# Designing a minibinder against a Bosea SGNH/GDSL hydrolase

Target, an SGNH/GDSL hydrolase family protein from Bosea: MQPFLPVLPAARKAMQETGRLTVVALGSSTTAGSGASAEDRSYPFVLQTELRRRLPGAEVRVLNKGVGGQSAYDMLLRMDTDVIEEKPSIVIWQTVVNDAIRDIGTERLTKILRKGIAKARAAGIDMILMDLPWLPREERYPQLDDYRAVLVKTAEQQGAALFPRYAMMKGWSRSKQFTEEELVGMDGLHLVDAGYRCLASRIADGIVAAVGDIRIRTVSKKAETVD

Starting binder, 82 residues: SKEKLLEKLDRQFEFYAEQFLGMLFILAERIKKSDPKDPEDQKRIRFYIKNLIQFILSGLNDLISMIYNYFFGKDDDDDDDD

Predicted complex (target, then binder):
């Protein structure tokens, strides 16, 4: 599996200047944690735990802005309040799954993705798009390939990082690292705790690779130069 | 076309029916393994119910919008205004 190695200039700048890393997880059911046994088993929560452990001098926050069932357009409509106003260094945008299943139209999706990426860029926020899941019954939705192609192409053309969820889940399935029930749970669509933990760890790998070499300047609040 | 919209409606009904039933089966299993007086089990059940309600409401909104489009028709370019 090729490692996820994003370029995250806003995150690097925040770490260098303040030692703070704020991430917004914007998304639908996967981000909200459907299939997890509890909220603290969802990928945004586990990601926060992992980043705090792996960046021990940093002040890390991961904000879960997942709302189950939402389309990319629904998320675009709330991007100002849920992302821009939180002033994160990184937004992880988990979308397109519901658009593909609903077959809303690839041209419309392209417009929505471009608008969302532009909003984040104008606000100085790093964009990570999350690729679609690999589904064991993907032949049931033949349009999935077209929607994934739009997501991949748009990420490349707009210079957004793409977290390779599809390839990773397919690799986990083919290597038998997980059973289908461990990958997609009983609902046949969403991850369970183990899958969310792996998802969060692989995202954390990329973020740590992008910012983990930065020595965090720790300055006492009381006095930085008294003696 | 209206024929393609009907195919889309049929596919979406099947998807939501399968997902809803699957989520209900999972909820039933979680209830069976839960102590209603245990605060941690209460949190877990609330979390699952919240996600279930959000999924149902989103699915209903999607289906109603598609039905409305089928009968009352809007332009093919139905991206947002701005």
């Amino acid at each position: 599996m090729q490692p996820f190695l994003p370029v995250l200039p806003a995150a690097r700048k925040a770490m260098q200047e303040t030692g703070r890393l704020t991430v917004v997880a914007l998304g639908s059911s996967t981000t909200a944690g459907s299939g997890a046994s509890a909220e603290d088993r969802s990928y945004p929560f586990v990601l926060q735990t992992e980043l705090r452990r792996r960046l021990p001098g940093a002040e890390v926050r991961v904000l879960n802005k997942g709302v189950g069932g939402q389309s990319a357009y629904d998320m675009l409509l709330r991007m100002d309040t849920d992302v821009i106003e939180e002033k994160p260094s990184i937004v992880i945008w988990q979308t397109v799954v519901n658009d593909a299943i609903r077959d809303i139209g690839t041209e419309r999706l392209t417009k929505i993705l471009r608008k969302g990426i532009a909003k984040a860029r104008a606000a100085g926020i790093d964009m990570i798009l999350m690729d679609l899941p690999w589904l064991p019954r993907e032949e049931r939705y033949p349009q999935l390939d077209d929607y994934r192609a739009v997501l991949v192409k748009t990420a490349e053309q707009q210079g957004a990082a793409l977290f390779p969820r599809y390839a990773m889940m397919k690799g986990w399935s083919r290597s038998k690292q997980f059973t289908e029930e461990e990958l997609v749970g009983m609902d046949g669509l969403h991850l369970v705790d183990a899958g969310y933990r792996c998802l969060a760890s692989r995202i954390a790998d990329g973020i740590v690779a992008a910012v983990g070499d930065i020595r965090i300047r720790t300055v006492s609040k009381k006095a930085e130069t008294v003696d | 076309s209206k024929e393609k919209l009907l195919e889309k409606l049929d596919r979406q009904f099947e998807f939501y029916a399968e997902q809803f039933l699957g989520m209900l089966f999972i909820l039933a299993e979680r209830i069976k393994k839960s102590d209603p007086k245990d605060p941690e089990d209460q949190k877990r059940i609330r979390f699952y119910i919240k996600n279930l309600i959000q999924f149902i409401l989103s699915g209903l909104n999607d289906l109603i919008s598609m039905i409305y489009n089928y009968f009352f028709g809007k332009d093919d370019d139905d991206d947002d205004d701005d």

Two binder helices lie across the target's loops around G35, G68 and L189, reaching I101, R102 and R140. All structures and binding outcomes here are computational estimates, not measurements. Positions refer to the binder, and each step modifies the parent, the best design so far.

## Around target L189 and G68

Q: What is the expected outcome of E to S at position 14, F to M at 15, Q to M at 19 and R to E at 44?

A: Binding is likely impaired. The parent's F15 rests against target I101, Y141 and L189, and its Q19 hydrogen-bonds to target D187's backbone. The variant has no reliable pose, so the cause is unclear.

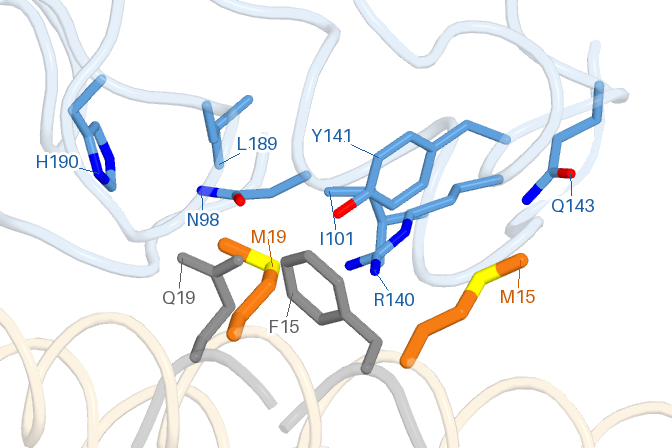
Binder F to M at 15 and Q to M at 19 near I101, Y141 and L189, with old side chains gray, new ones orange and target residues blue. Throughout, dashed lines are the polar contacts of just the one model drawn; the text goes by what most predictions agree on, which may be fewer bonds.

Q: Do Q to V at position 19 and S to N at 58 leave affinity intact?

A: Predicted affinity actually rises greatly, making this the parent. Binder V19 gives up a hydrogen bond but stays against target L189, a plausible match of nonpolar groups. Binder N58 keeps serine's bond to target G68's backbone. Binder M23 gains contact with target D187 and H190, and binder F55 with L189, so closer packing may explain the joint gain.

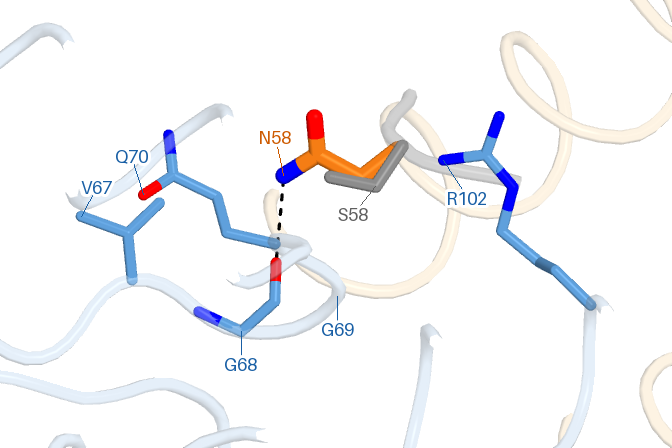
Binder S to N at 58 beside target G68 and G69.

Q: Are M to H at position 23 and D to L at 62 worth pursuing?

A: No, predicted binding is far worse. A polar ring replaces the flexible methionine against target D187 and H190, and leucine cannot form aspartate's salt bridge with target R102. With no dependable pose, neither can be singled out.

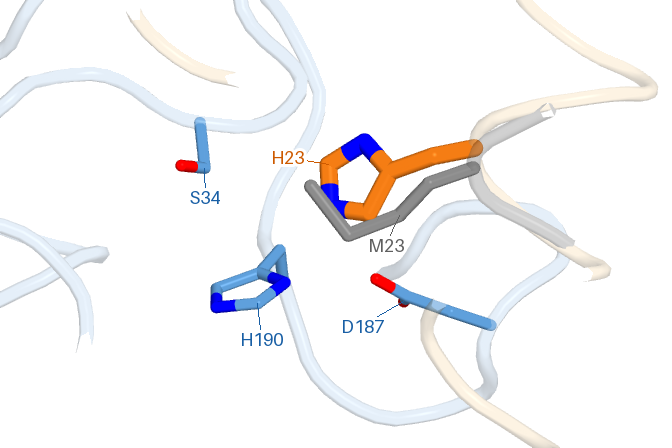
Binder M to H at 23 near target S34, D187 and H190.

## The G33 to E39 stretch and the central contacts

Q: Following R to F at position 44 and F to L at 47, how does the binder compare?

A: It is predicted to bind far worse, with no trustworthy pose. Both original residues touch target A38, and binder F47 also covers G33 and E39. Leucine may be too small for that surface, though it is not tested alone.

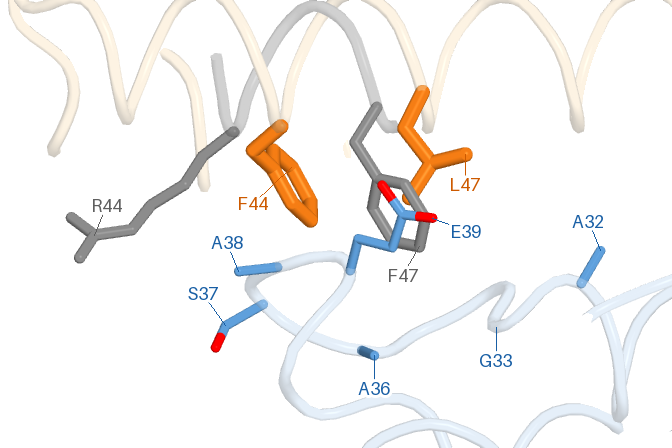
Binder R to F at 44 and F to L at 47 near target G33, A38 and E39.

Q: What is expected from F to Y at position 15, V to I at 19, R to E at 30 and F to W at 55?

A: Binding is likely much impaired, and the pose is uncertain. Three side chains touching target L189 grow, possibly crowding it. Glutamate also cannot donate binder R30's hydrogen bonds to the backbone of target G35 and A36.

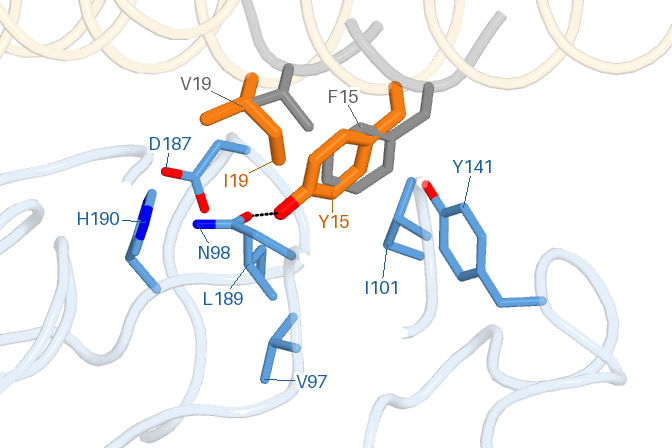
Binder F to Y at 15 and V to I at 19 near target I101, Y141 and L189.

Q: Do M to L at position 23 and D to E at 62 leave affinity intact?

A: Yes, predicted affinity is about the same, and the parent stays. Binder L23 only grazes target D187 and H190, while binder E62 touches target R102 without a salt bridge. A new bond from binder Y48 to target S37's backbone may compensate.

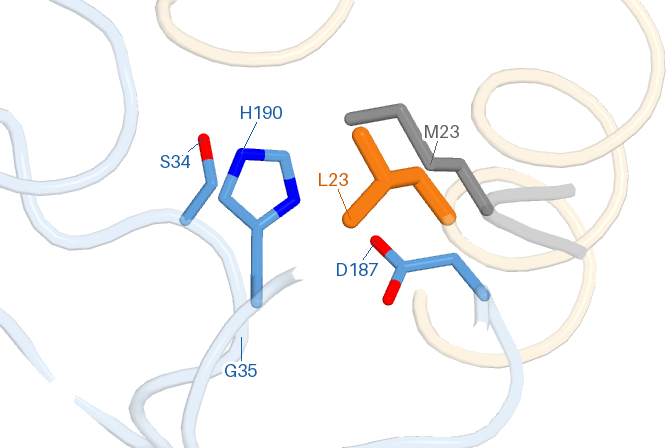
Binder M to L at 23 near target D187 and H190.

## Around target R140 and I101

Q: Are E to Q at position 14 and E to S at 18 worth pursuing?

A: No, modelled binding is worse. Both glutamates form salt bridges with target R140, and neither neutral replacement holds a steady contact, suggesting that negative charge helps here.

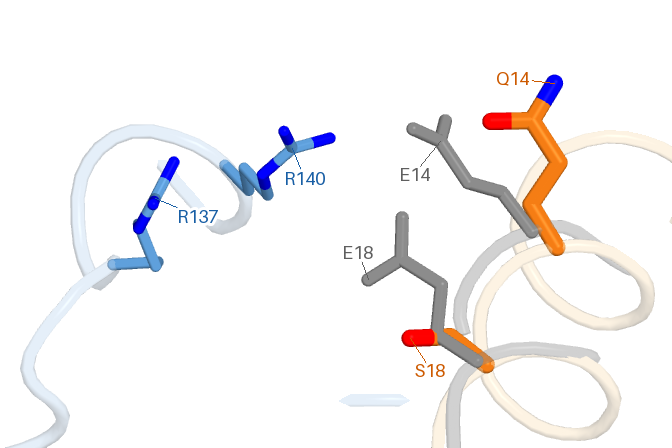
Binder E to Q at 14 and E to S at 18 near target R137 and R140.

Q: Following E to D at position 14 and R to Y at 44, how does the binder fare?

A: It is expected to bind worse. Aspartate keeps the charge but seems too short to bridge to target R140. Tyrosine preserves contact with target A38, while backbone bonds to target I101 and G35 disappear elsewhere.

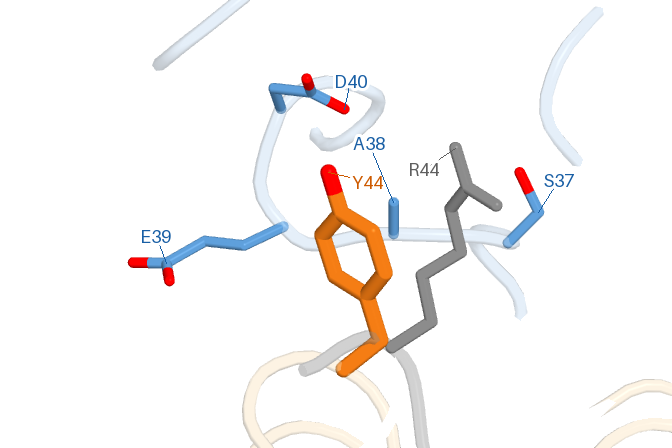
Binder R to Y at 44 beside target S37, A38 and E39.

Q: What outcome is expected for Q to K at position 12 and E to A at 18?

A: Binding is likely severely impaired. Lysine retains the bond to target I101's backbone but loses packing against I101 and R102, whose charge may repel it. Alanine forfeits a salt bridge to target R140, and binder K8 lets go of target D103.

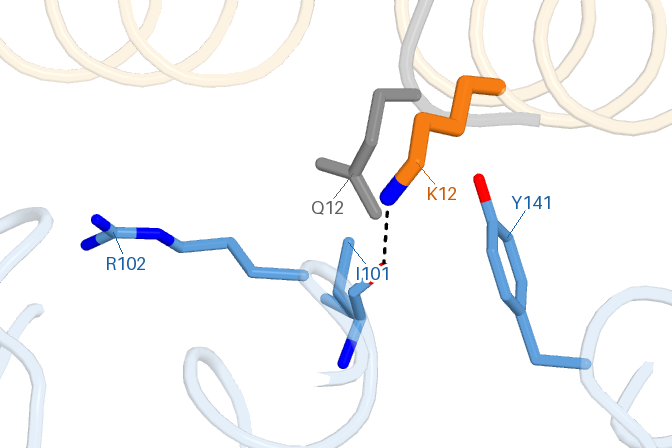
Binder Q to K at 12 near target I101 and R102.

## Target G35, R102 and M186

Q: Do M to A at position 23 and R to E at 30 leave affinity intact?

A: No, computed affinity drops sharply, and no credible pose emerges. Alanine probably cannot span target D187 and H190 as methionine does, and glutamate lacks arginine's donors for the target's G35 and A36 backbone.

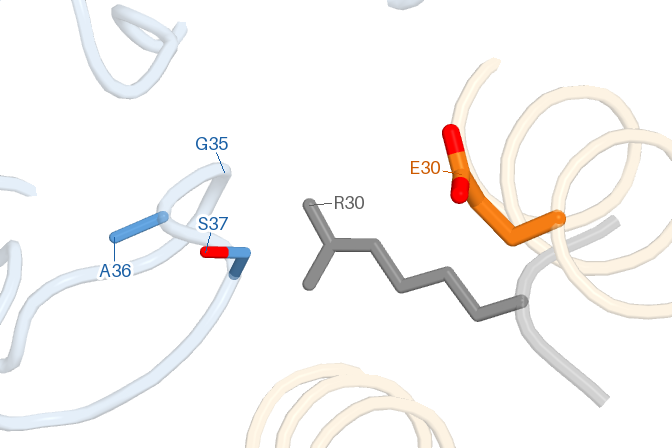
Binder R to E at 30 near target G35, A36 and S37.

Q: Are F to M at position 25 and G to Q at 59 worth pursuing?

A: Yes, predicted binding is better, and this becomes the parent. Methionine keeps the contact with target M186. Where glycine has no steady contact, glutamine touches target G69 and hydrogen-bonds to N98 and R102. Those bonds plausibly help, although the changes are not separated.

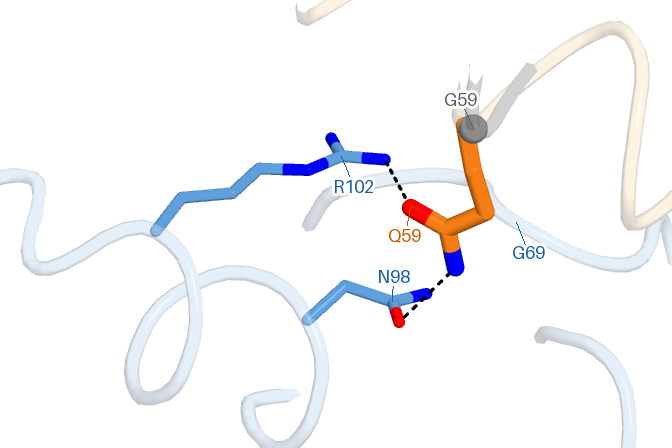
Binder G to Q at 59 with target G69, N98 and R102.

Q: Following I to Q at position 26, R to Q at 30, Y to K at 48 and D to A at 62, how does the binder compare?

A: It is predicted to bind better and becomes the parent. Binder Q26 adds hydrogen bonds to target M186 and D187, which isoleucine only touches. Binder Q30 trades target G35 and A36 for S37, and binder K48 bonds to A36 where tyrosine only brushes G35. All these bonds reach backbone atoms, suggesting that exposed loops suit polar partners. Binder A62 still touches target R102, so that salt bridge appears dispensable.

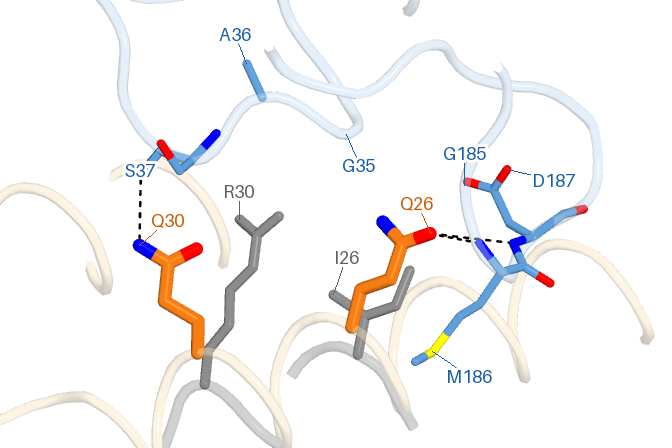
Binder I to Q at 26 and R to Q at 30 near target S37, M186 and D187.

## Across both binder helices

Q: What is expected from R to E at position 11, F to M at 15, F to Y at 47 and N to F at 58?

A: Binding is likely much impaired, with no reliable pose to show why. Glutamate reverses the charge paired with target D103, methionine removes the ring against L189, tyrosine adds a hydroxyl near G33, and phenylalanine lacks asparagine's donor for G68.

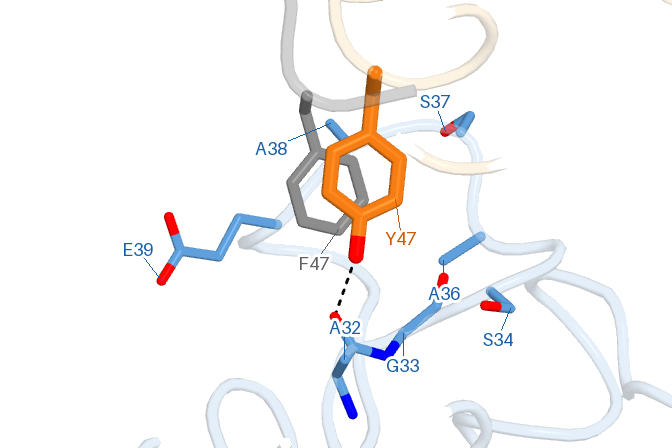
Binder F to Y at 47 near target G33, A36 and E39.

Q: Do Q to L at position 12, E to Q at 18, R to L at 44 and K to D at 48 leave affinity intact?

A: No, predicted affinity drops. Both leucines preserve the earlier contacts, but binder D48 loses the bond to target A36. Binder Q18 exchanges its salt bridge with target R140 for a bond to D187's backbone. Binder E14 pairs with R140 instead, apparently without offsetting the losses.

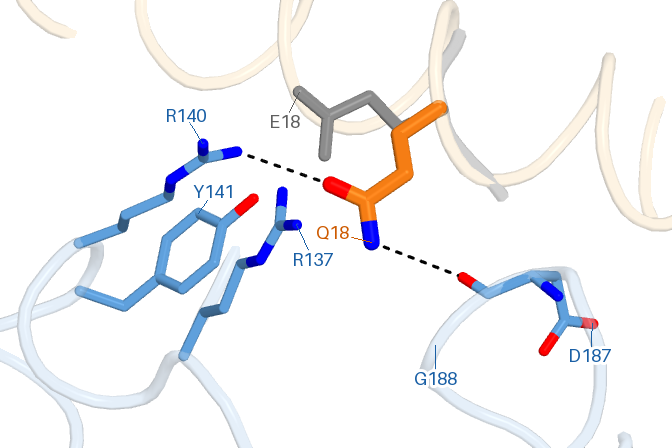
Binder E to Q at 18 near target R140 and D187.

Q: Are M to H at position 23, R to T at 44, K to T at 48 and Q to Y at 59 worth pursuing?

A: No, modelled binding is far worse. Histidine bonds to target S34 but abandons D187 and H190. The short threonines largely lose target A38 and A36, and tyrosine forfeits the bonds to target N98 and R102.

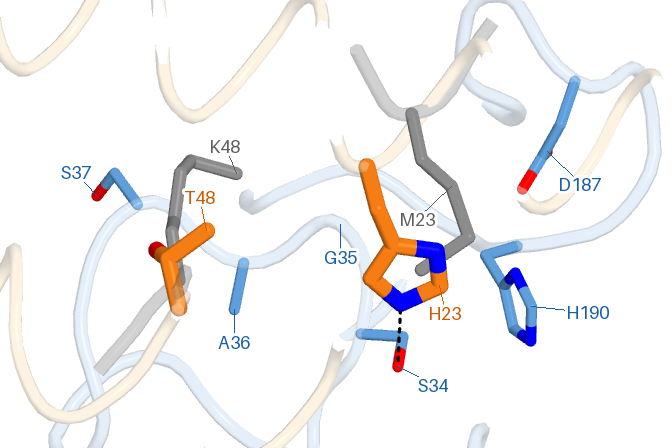
Binder M to H at 23 and K to T at 48 near target S34, A36 and H190.

## The whole interface

The best design comes from step 12, carries the changes of steps 2 and 11, and is predicted to bind far better than the start: SKEKLLEKLDRQFEFYAEVFLGMLMQLAEQIKKSDPKDPEDQKRIRFKIKNLIQFILNQLNALISMIYNYFFGKDDDDDDDD

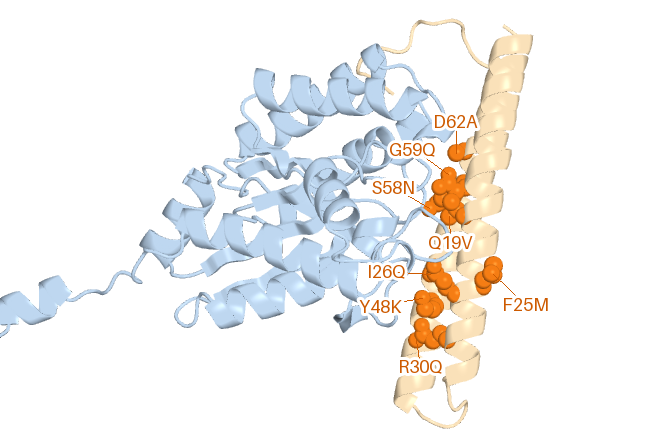
The final complex, with the target pale blue, the binder pale orange and side chains that differ from the start as orange spheres.

The predictions favor a nonpolar center: binder F15 and V19 against target L189, M23 and F55 against H190, M25 on M186, and F47 over G33 to E39. Around it, they favor binder Q26, Q30, K48 and N58 bonding to loop backbone, and Q59 reaching target N98 and R102. Binder R11 suits target D103, and glutamates at 14 and 18 suit R140, while position 62 needs no charge.

They disfavor variants that replace the central phenylalanines, put H or A at 23, remove the charge at 18, or place an acid at 30 or 48. Every step combines changes, so these single-position preferences remain inferences.